Client: The target is a tail assembly chaperone from Pseudomonas.

Target sequence: MLVNVETLAQFNEQDFRKMFPNVGFSDTIEAHQVEPLGYTVIEFDDAPALPEGGRLEPGELRREGERVIQAWKVIPPTEKELAGMFERAIQALLNDSAVARGYDSISTAISYAEEPEVERFQKDGIAFRKWRSLVWAYAYEQLAAVTSGDRAQPTVAEFITELPKLELPT

Starting minibinder: SYVFTFPGMPVREKYDDFVEIYEDMSEKYKRMVASGKYSEARLEADRSILSLIADKIDELRAELEAMAAQ

Computed backbone of the complex, before any changes:
């Protein structure tokens, strides 16, 4: 990305080459090649720290002498984005636990709860169904606690470690 | 307020899960009120979530009834 140092107008390399058709540029246009023309290559600030689930967007351009620097803007996640992150992590834990027991998914494991034909599958299905309900009930209770200010928002990793534990029959 | 959506789950399974969650949370809510240990802000947050879950159960029930009528 090339930039006019005085105006801060930005140009991609393709359009910039058309503006100076008689100048021989390298395959990657370097700052020293365009400085005599009143242009430079945009430099970037170091990336700031992000909150969990946050993202970076381009911030303001600033001029520092002949340098033009792209700042960063931190965009925190919305409440819905945060809740989605926790939901996906919880769902992954539930499914991974069922897969570790030999089922295709948590839903497949639970489907056996109403099937008396194979006692071990039925006992597993009942245990997985109860566990899934306890996990989501806990998640909703903690959402209430965070929303009310009773609790500071945990990280996803911290929250996963505190979920109700699965208890399977032996 | 946010309600978890369970993307990709069959409607009947979502319905059954939300009913179980609602029952568990309702029972716990009654104990929270009886204990006297919780602020009104906390009790209101719990009530708000219970209301959202109840609305979701109603939506899923209507969806199941529509599927059965086809």

The structures and binding effects discussed here may be plausible, but they are predicted, not measured.

The first round is R42E, in the binder's second helix. What happens?

Consultant: Computed binding goes down sharply. Binder R42 lies against target A145, S148 and D150 and forms a salt bridge with D150. Glutamate reverses the charge, probably turning that attraction into repulsion, and the variant has no reliable placement on the target. The starting design remains the template, the best so far and the basis for the next mutation.

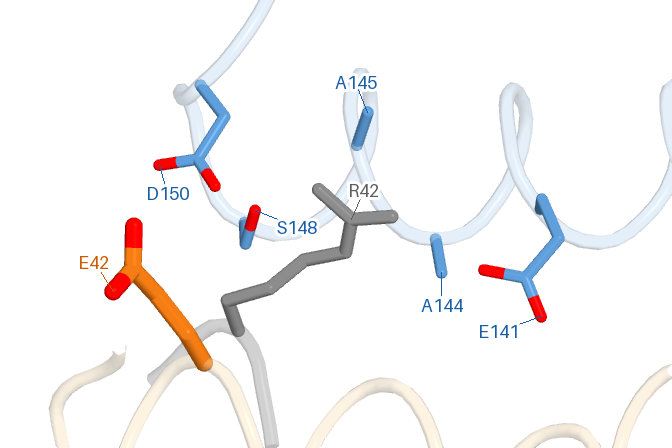
R42E is overlaid on the earlier pose near target A145, S148 and D150, with the old side chain gray, the new one orange and target residues blue. Throughout, dashed lines are the polar contacts of just the one model drawn; the text counts only contacts that most of the models share.

Client: What about F4V, in the binder's N-terminal loop?

Consultant: That is a large predicted loss. The F4 ring nestles among target E87, W136, A139 and Y140, while its backbone hydrogen-bonds to Y140. Valine is probably too short to fill that space, and no convincing complex emerges.

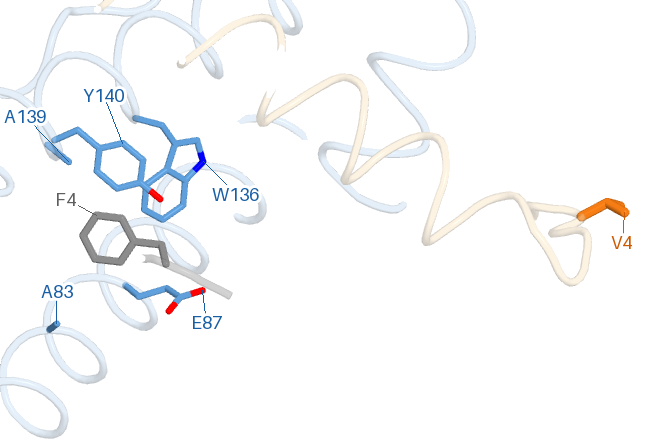
F4V is overlaid on the earlier pose among target E87, W136, A139 and Y140.

Client: And F4H at the same position?

Consultant: It is expected to hurt, though less than valine. Histidine keeps a flat ring, which may preserve some of the fit against target W136 and Y140, but it is smaller and more polar than phenylalanine. Its placement is too uncertain to confirm this, and F4 stays.

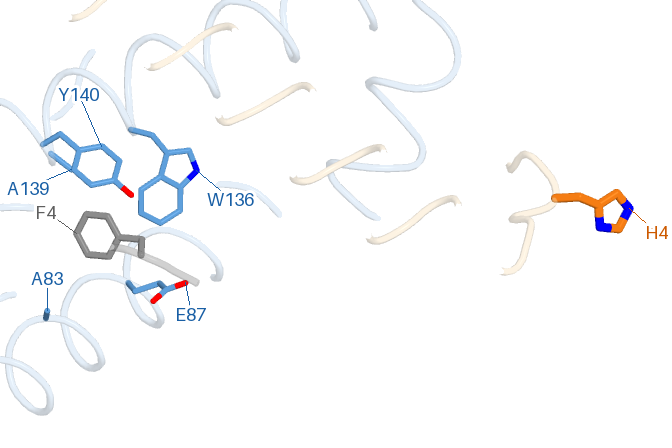
F4H is superimposed on the earlier pose beside target W136 and Y140.

Client: The next round pairs a loop mutation with one in the first helix, Y2S/E20D. How does it fare?

Consultant: The pair is computed to be favorable. Binder Y2 rests against target K80 and A83 and hydrogen-bonds to E87, whereas the much smaller S2 hydrogen-bonds to target Y140. Binder E20 hydrogen-bonds to target S133, while the shorter D20 only grazes R129 and S133. Serine may let the loop settle better, but neither mutation can be credited alone. Both enter the template.

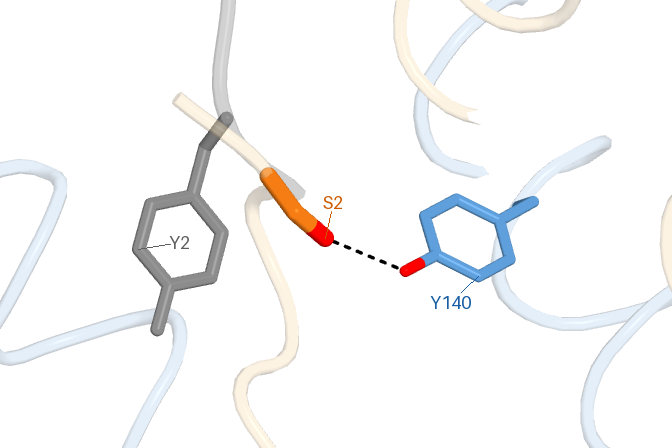
Y2S is shown near target Y140, with the old binder laid onto the new pose.

Client: On that template, what does R42H do?

Consultant: It is predicted to destabilize the complex greatly. Here binder R42 forms salt bridges with both E141 and D150 of the target. Histidine is shorter and mostly uncharged, so it probably replaces neither, and the binding arrangement becomes uncertain.

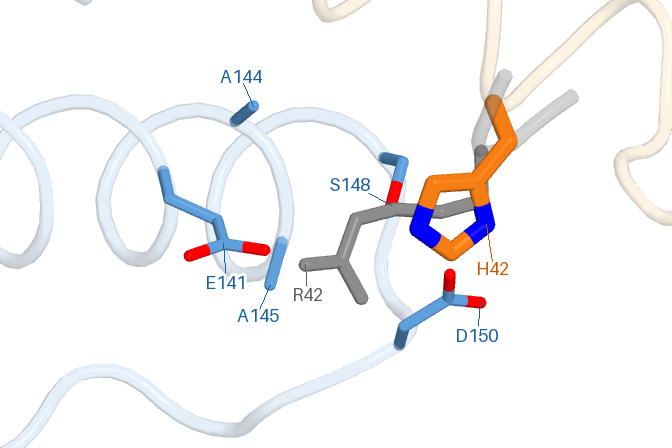
R42H is shown with target E141, A145, S148 and D150.

Client: How about a hydrophobic residue there, R42L?

Consultant: Again, a large predicted loss, with no dependable bound structure. Leucine could in principle lie against target A145, but it offers nothing to the acidic E141 and D150. This suggests that arginine's charge and reach matter beyond its hydrocarbon stem.

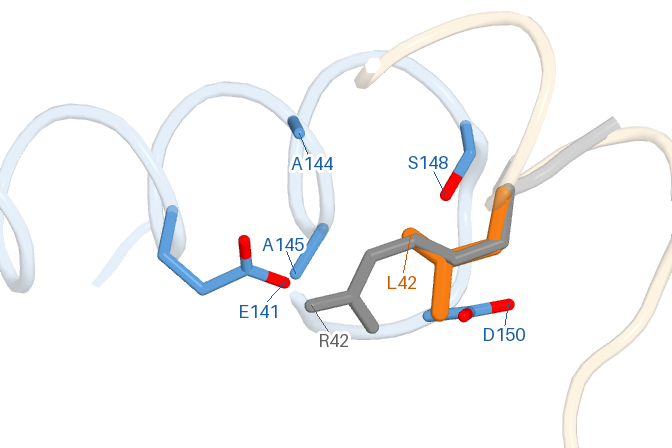
R42L is overlaid on the earlier pose near target E141, A145 and D150.

Client: Further along the second helix, what comes of I49M?

Consultant: Computed binding goes far down. Binder I49 sits on a hydrophobic patch made of target Y140, L143 and A144. Methionine is also nonpolar, but longer and more flexible, so the patch may need isoleucine's compact shape. The variant gives no trustworthy contacts to check that against.

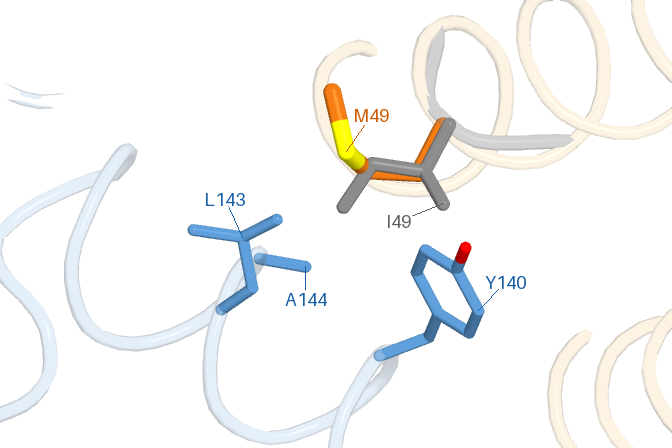
I49M is superimposed on the earlier pose against target Y140, L143 and A144.

Client: Back in the loop, what about F4L?

Consultant: It is computed to be strongly unfavorable, and the binder finds no clear position. Leucine keeps the hydrophobic character but gives up the flat aromatic face, which seems important beside target W136 and Y140.

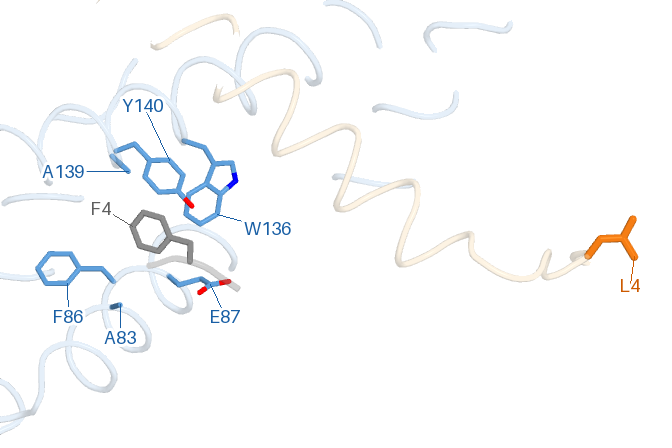
F4L is overlaid on the earlier pose among target E87, W136, A139 and Y140.

Client: This round is K28L, in the first helix. What is the prediction?

Consultant: It is expected to hurt badly. Binder K28 lies against target E141, where a positive side chain suits the acidic neighbor. Leucine would put a nonpolar group beside that carboxylate, which may be why the complex is no longer well defined.

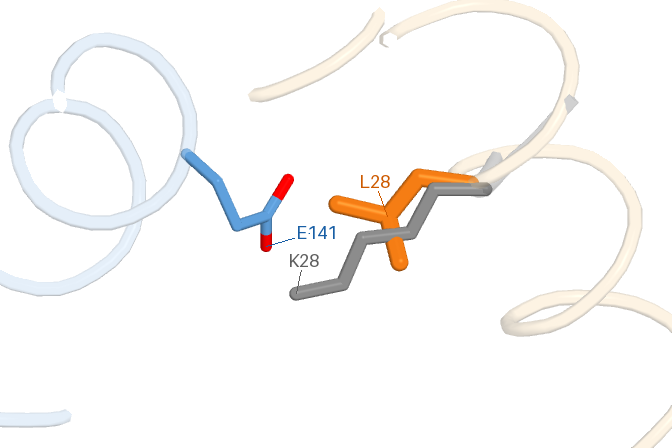
K28L is overlaid on the earlier pose next to target E141.

Client: What does an aromatic residue do in the second helix, with I49F?

Consultant: It brings a large predicted loss. The ring may be too bulky for the spot isoleucine occupies against target Y140, L143 and A144, although the modelled placement is too doubtful to identify a particular clash.

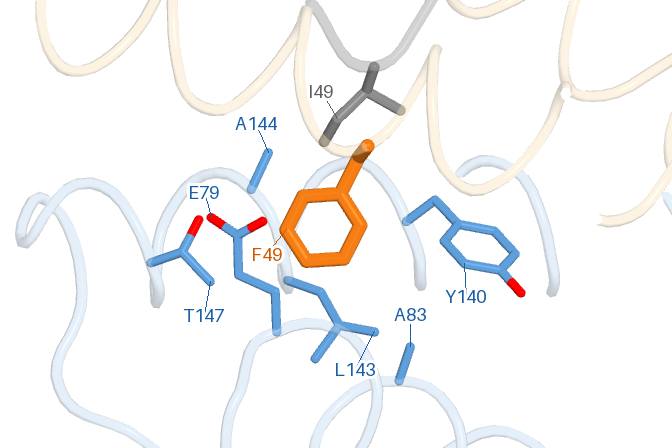
I49F is shown with target residues including Y140, L143, A144 and T147.

Client: And the combination F4I/D20E?

Consultant: Together they are predicted to destabilize the complex severely. F4I removes the ring that meets target W136 and Y140, while D20E restores the starting glutamate near target R129 and S133. No reliable structure results, and this round alone cannot separate their effects.

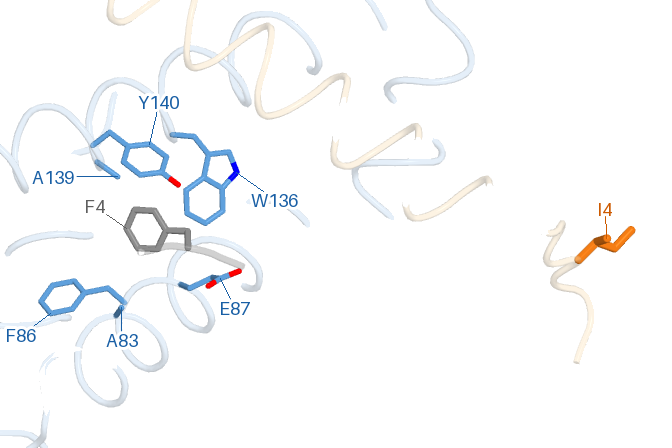
F4I, from the paired mutations, is overlaid on the earlier pose near target E87, W136 and Y140.

Client: What about F4I by itself?

Consultant: Computed binding goes down steeply here too, so the loss does not require D20E. Like valine and leucine, isoleucine is branched and aliphatic, and probably cannot reproduce the ring's broad contact with target W136 and Y140. The template keeps F4 and D20.

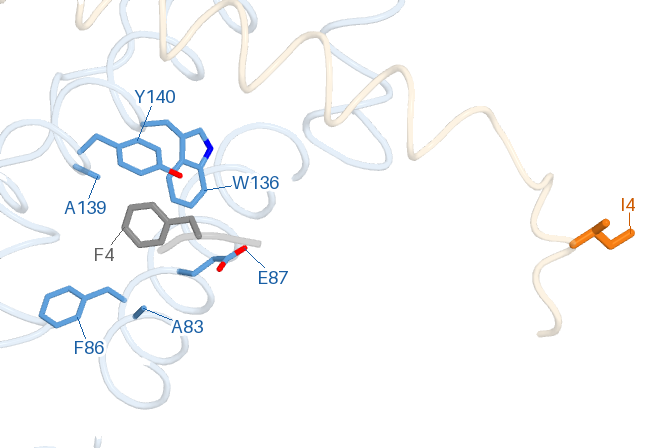
F4I alone is overlaid on the earlier pose near target E87, W136 and Y140.

Client: How does a small polar residue fare, as in I49S?

Consultant: It is computed to be highly unfavorable, leaving the binding mode unresolved. Serine would leave target Y140, L143 and A144 poorly covered and bring a hydroxyl to a largely nonpolar surface. Taken with methionine and phenylalanine, it suggests that this position needs both hydrophobicity and a particular shape.

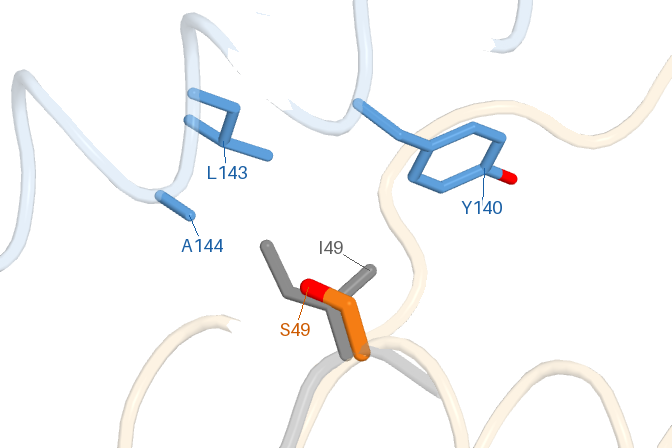
I49S is shown facing target Y140, L143 and A144.

Client: What happens at the loop's other phenylalanine, with F6I?

Consultant: That is a predicted loss, though milder than for F4I. Binder F6 touches target W136 and makes a backbone hydrogen bond to E87. I6 keeps the W136 contact but loses that bond. Meanwhile, binder F4 gains contact with target F86, and binder T5 gains a hydrogen bond to E87. The loop appears to adjust without fully compensating, so F6 stays.

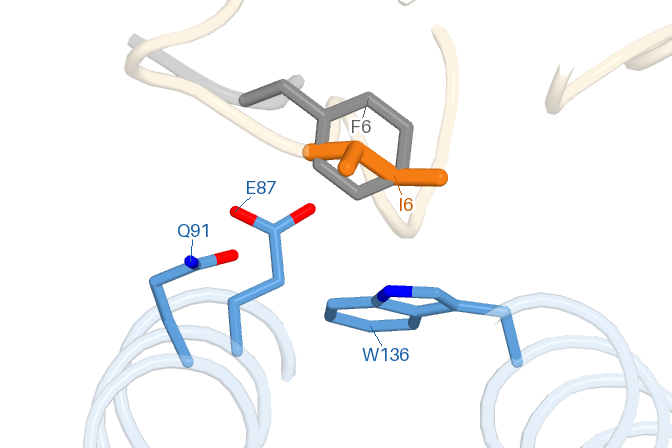
F6I is shown with target E87, Q91 and W136.

Client: Next is V3S/A41E, in the loop and second helix. What is the result?

Consultant: The pair is expected to hurt a great deal, and no credible complex is modelled. Binder V3 leans on target L143, and binder A41 just brushes target S148. Serine may weaken a hydrophobic contact, while glutamate adds negative charge in the vicinity of target D150. Either or both could be responsible.

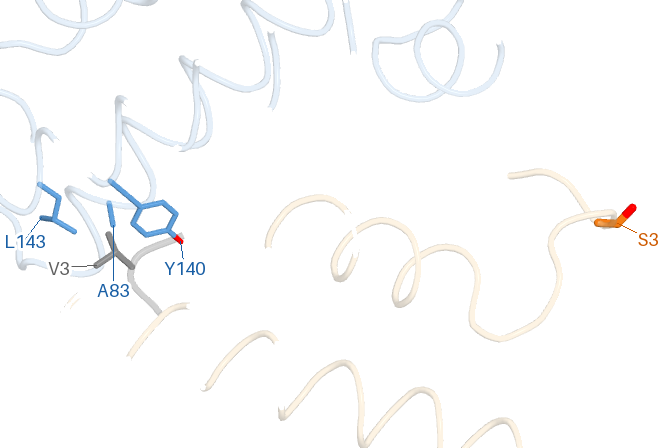
V3S is superimposed on the earlier pose near target A83, Y140 and L143.

Client: And R42P?

Consultant: Computed binding goes down heavily, with no settled position for the binder. Proline cannot form arginine's salt bridges to target E141 and D150, and it may also distort the binder's second helix. All the replacements tried here lack the long, positive side chain, which is the simplest shared explanation.

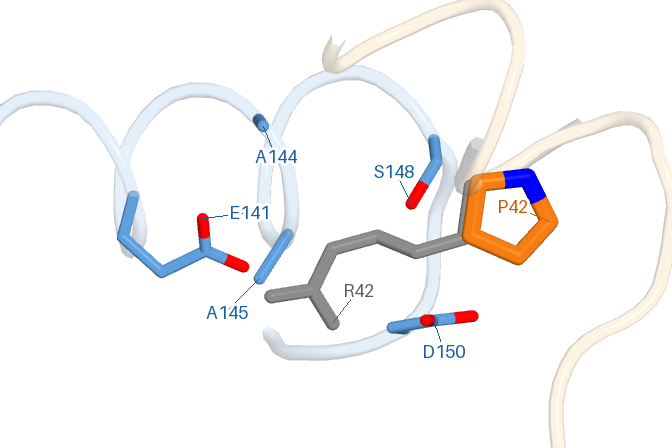
R42P is overlaid on the earlier pose near target E141, S148 and D150.

Client: What does adding a hydroxyl to the loop's ring do, with F4Y?

Consultant: It is predicted to destabilize the complex markedly, so aromaticity alone is not enough. The space among target E87, W136, A139 and Y140 may have no room or partner for the hydroxyl. That would fit the milder loss with the smaller histidine ring, though neither variant has a dependable structure.

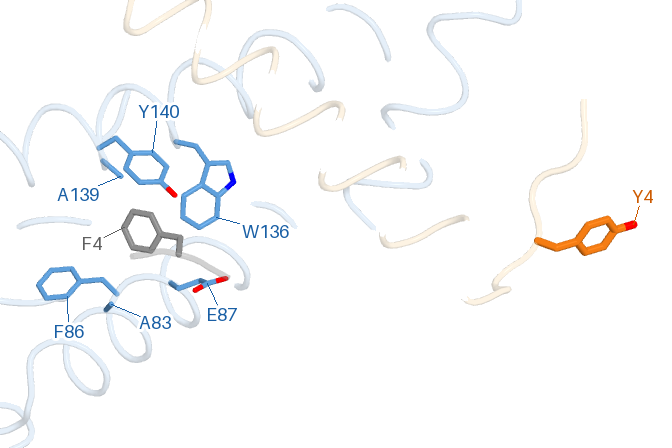
F4Y is overlaid on the earlier pose among target F86, E87, W136, A139 and Y140.

Client: What about D24I, in the first helix?

Consultant: It is a large predicted gain. Binder D24 forms a salt bridge with target K130, and I24 trades it for packing against target S133, L134 and A137. Covering that mostly nonpolar stretch of helix is probably worth more than an ion pair that competes with water. Elsewhere, binder D17 gains a hydrogen bond to target S133, binder K28 gains a salt bridge with target E141, and binder D46 no longer sits close to the like charge of E141. These shifts may contribute too. D24I joins the template.

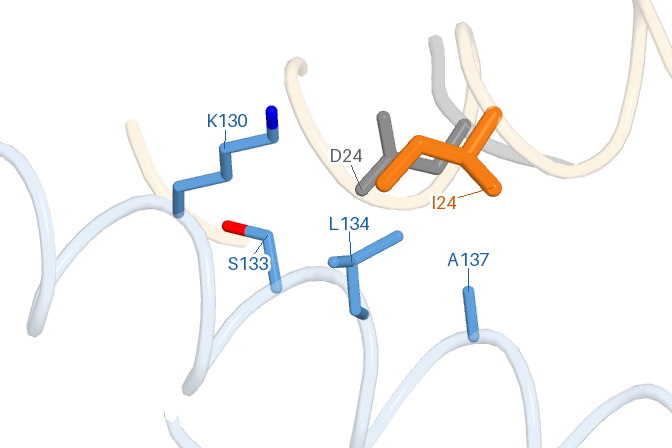
D24I is shown with target K130, S133, L134 and A137.

Client: Which design ranks highest overall?

Consultant: The one carrying Y2S/E20D/D24I. Its computed binding is far above that of the start, and its interface is modelled with confidence.

Final sequence: SSVFTFPGMPVREKYDDFVDIYEIMSEKYKRMVASGKYSEARLEADRSILSLIADKIDELRAELEAMAAQ

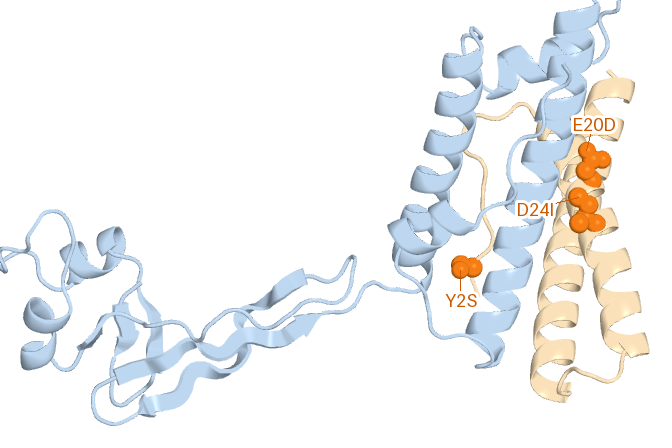
The whole final complex is shown with the target pale blue, the binder pale orange and the side chains of Y2S/E20D/D24I as orange spheres.

Client: So what does this target want from a binder?

Consultant: The predictions favor closely fitted nonpolar side chains along the target helix that bears L134, W136, A137, Y140, L143 and A144. Target Y140 is the hub, contacted by binder V3, F4, F18, I21, M25, I49 and I53. Among the residues tried, the binder does best with phenylalanine at positions 4 and 6 and isoleucine at 49, while isoleucine at 24 extends the packing to target L134.

Around that core, they favor matched polar partners. The backbone of binder T5 and F6 hydrogen-bonds to target E87. The binder's acidic E13 and D17 pair with target R132, and in the final model its D20 pairs with target R129. At the other end, the binder's basic K28 and R42 pair with target E141 and D150, respectively.

The predictions argue against replacing those basic residues with neutral ones, reversing the charge at 42, or swapping F4 for an aliphatic side chain or a more polar ring. They also disfavor a longer, bulkier or small polar residue at 49. Even conservative-looking mutations such as F4Y and I49M are expected to hurt badly, so shape appears to matter here as much as chemical class.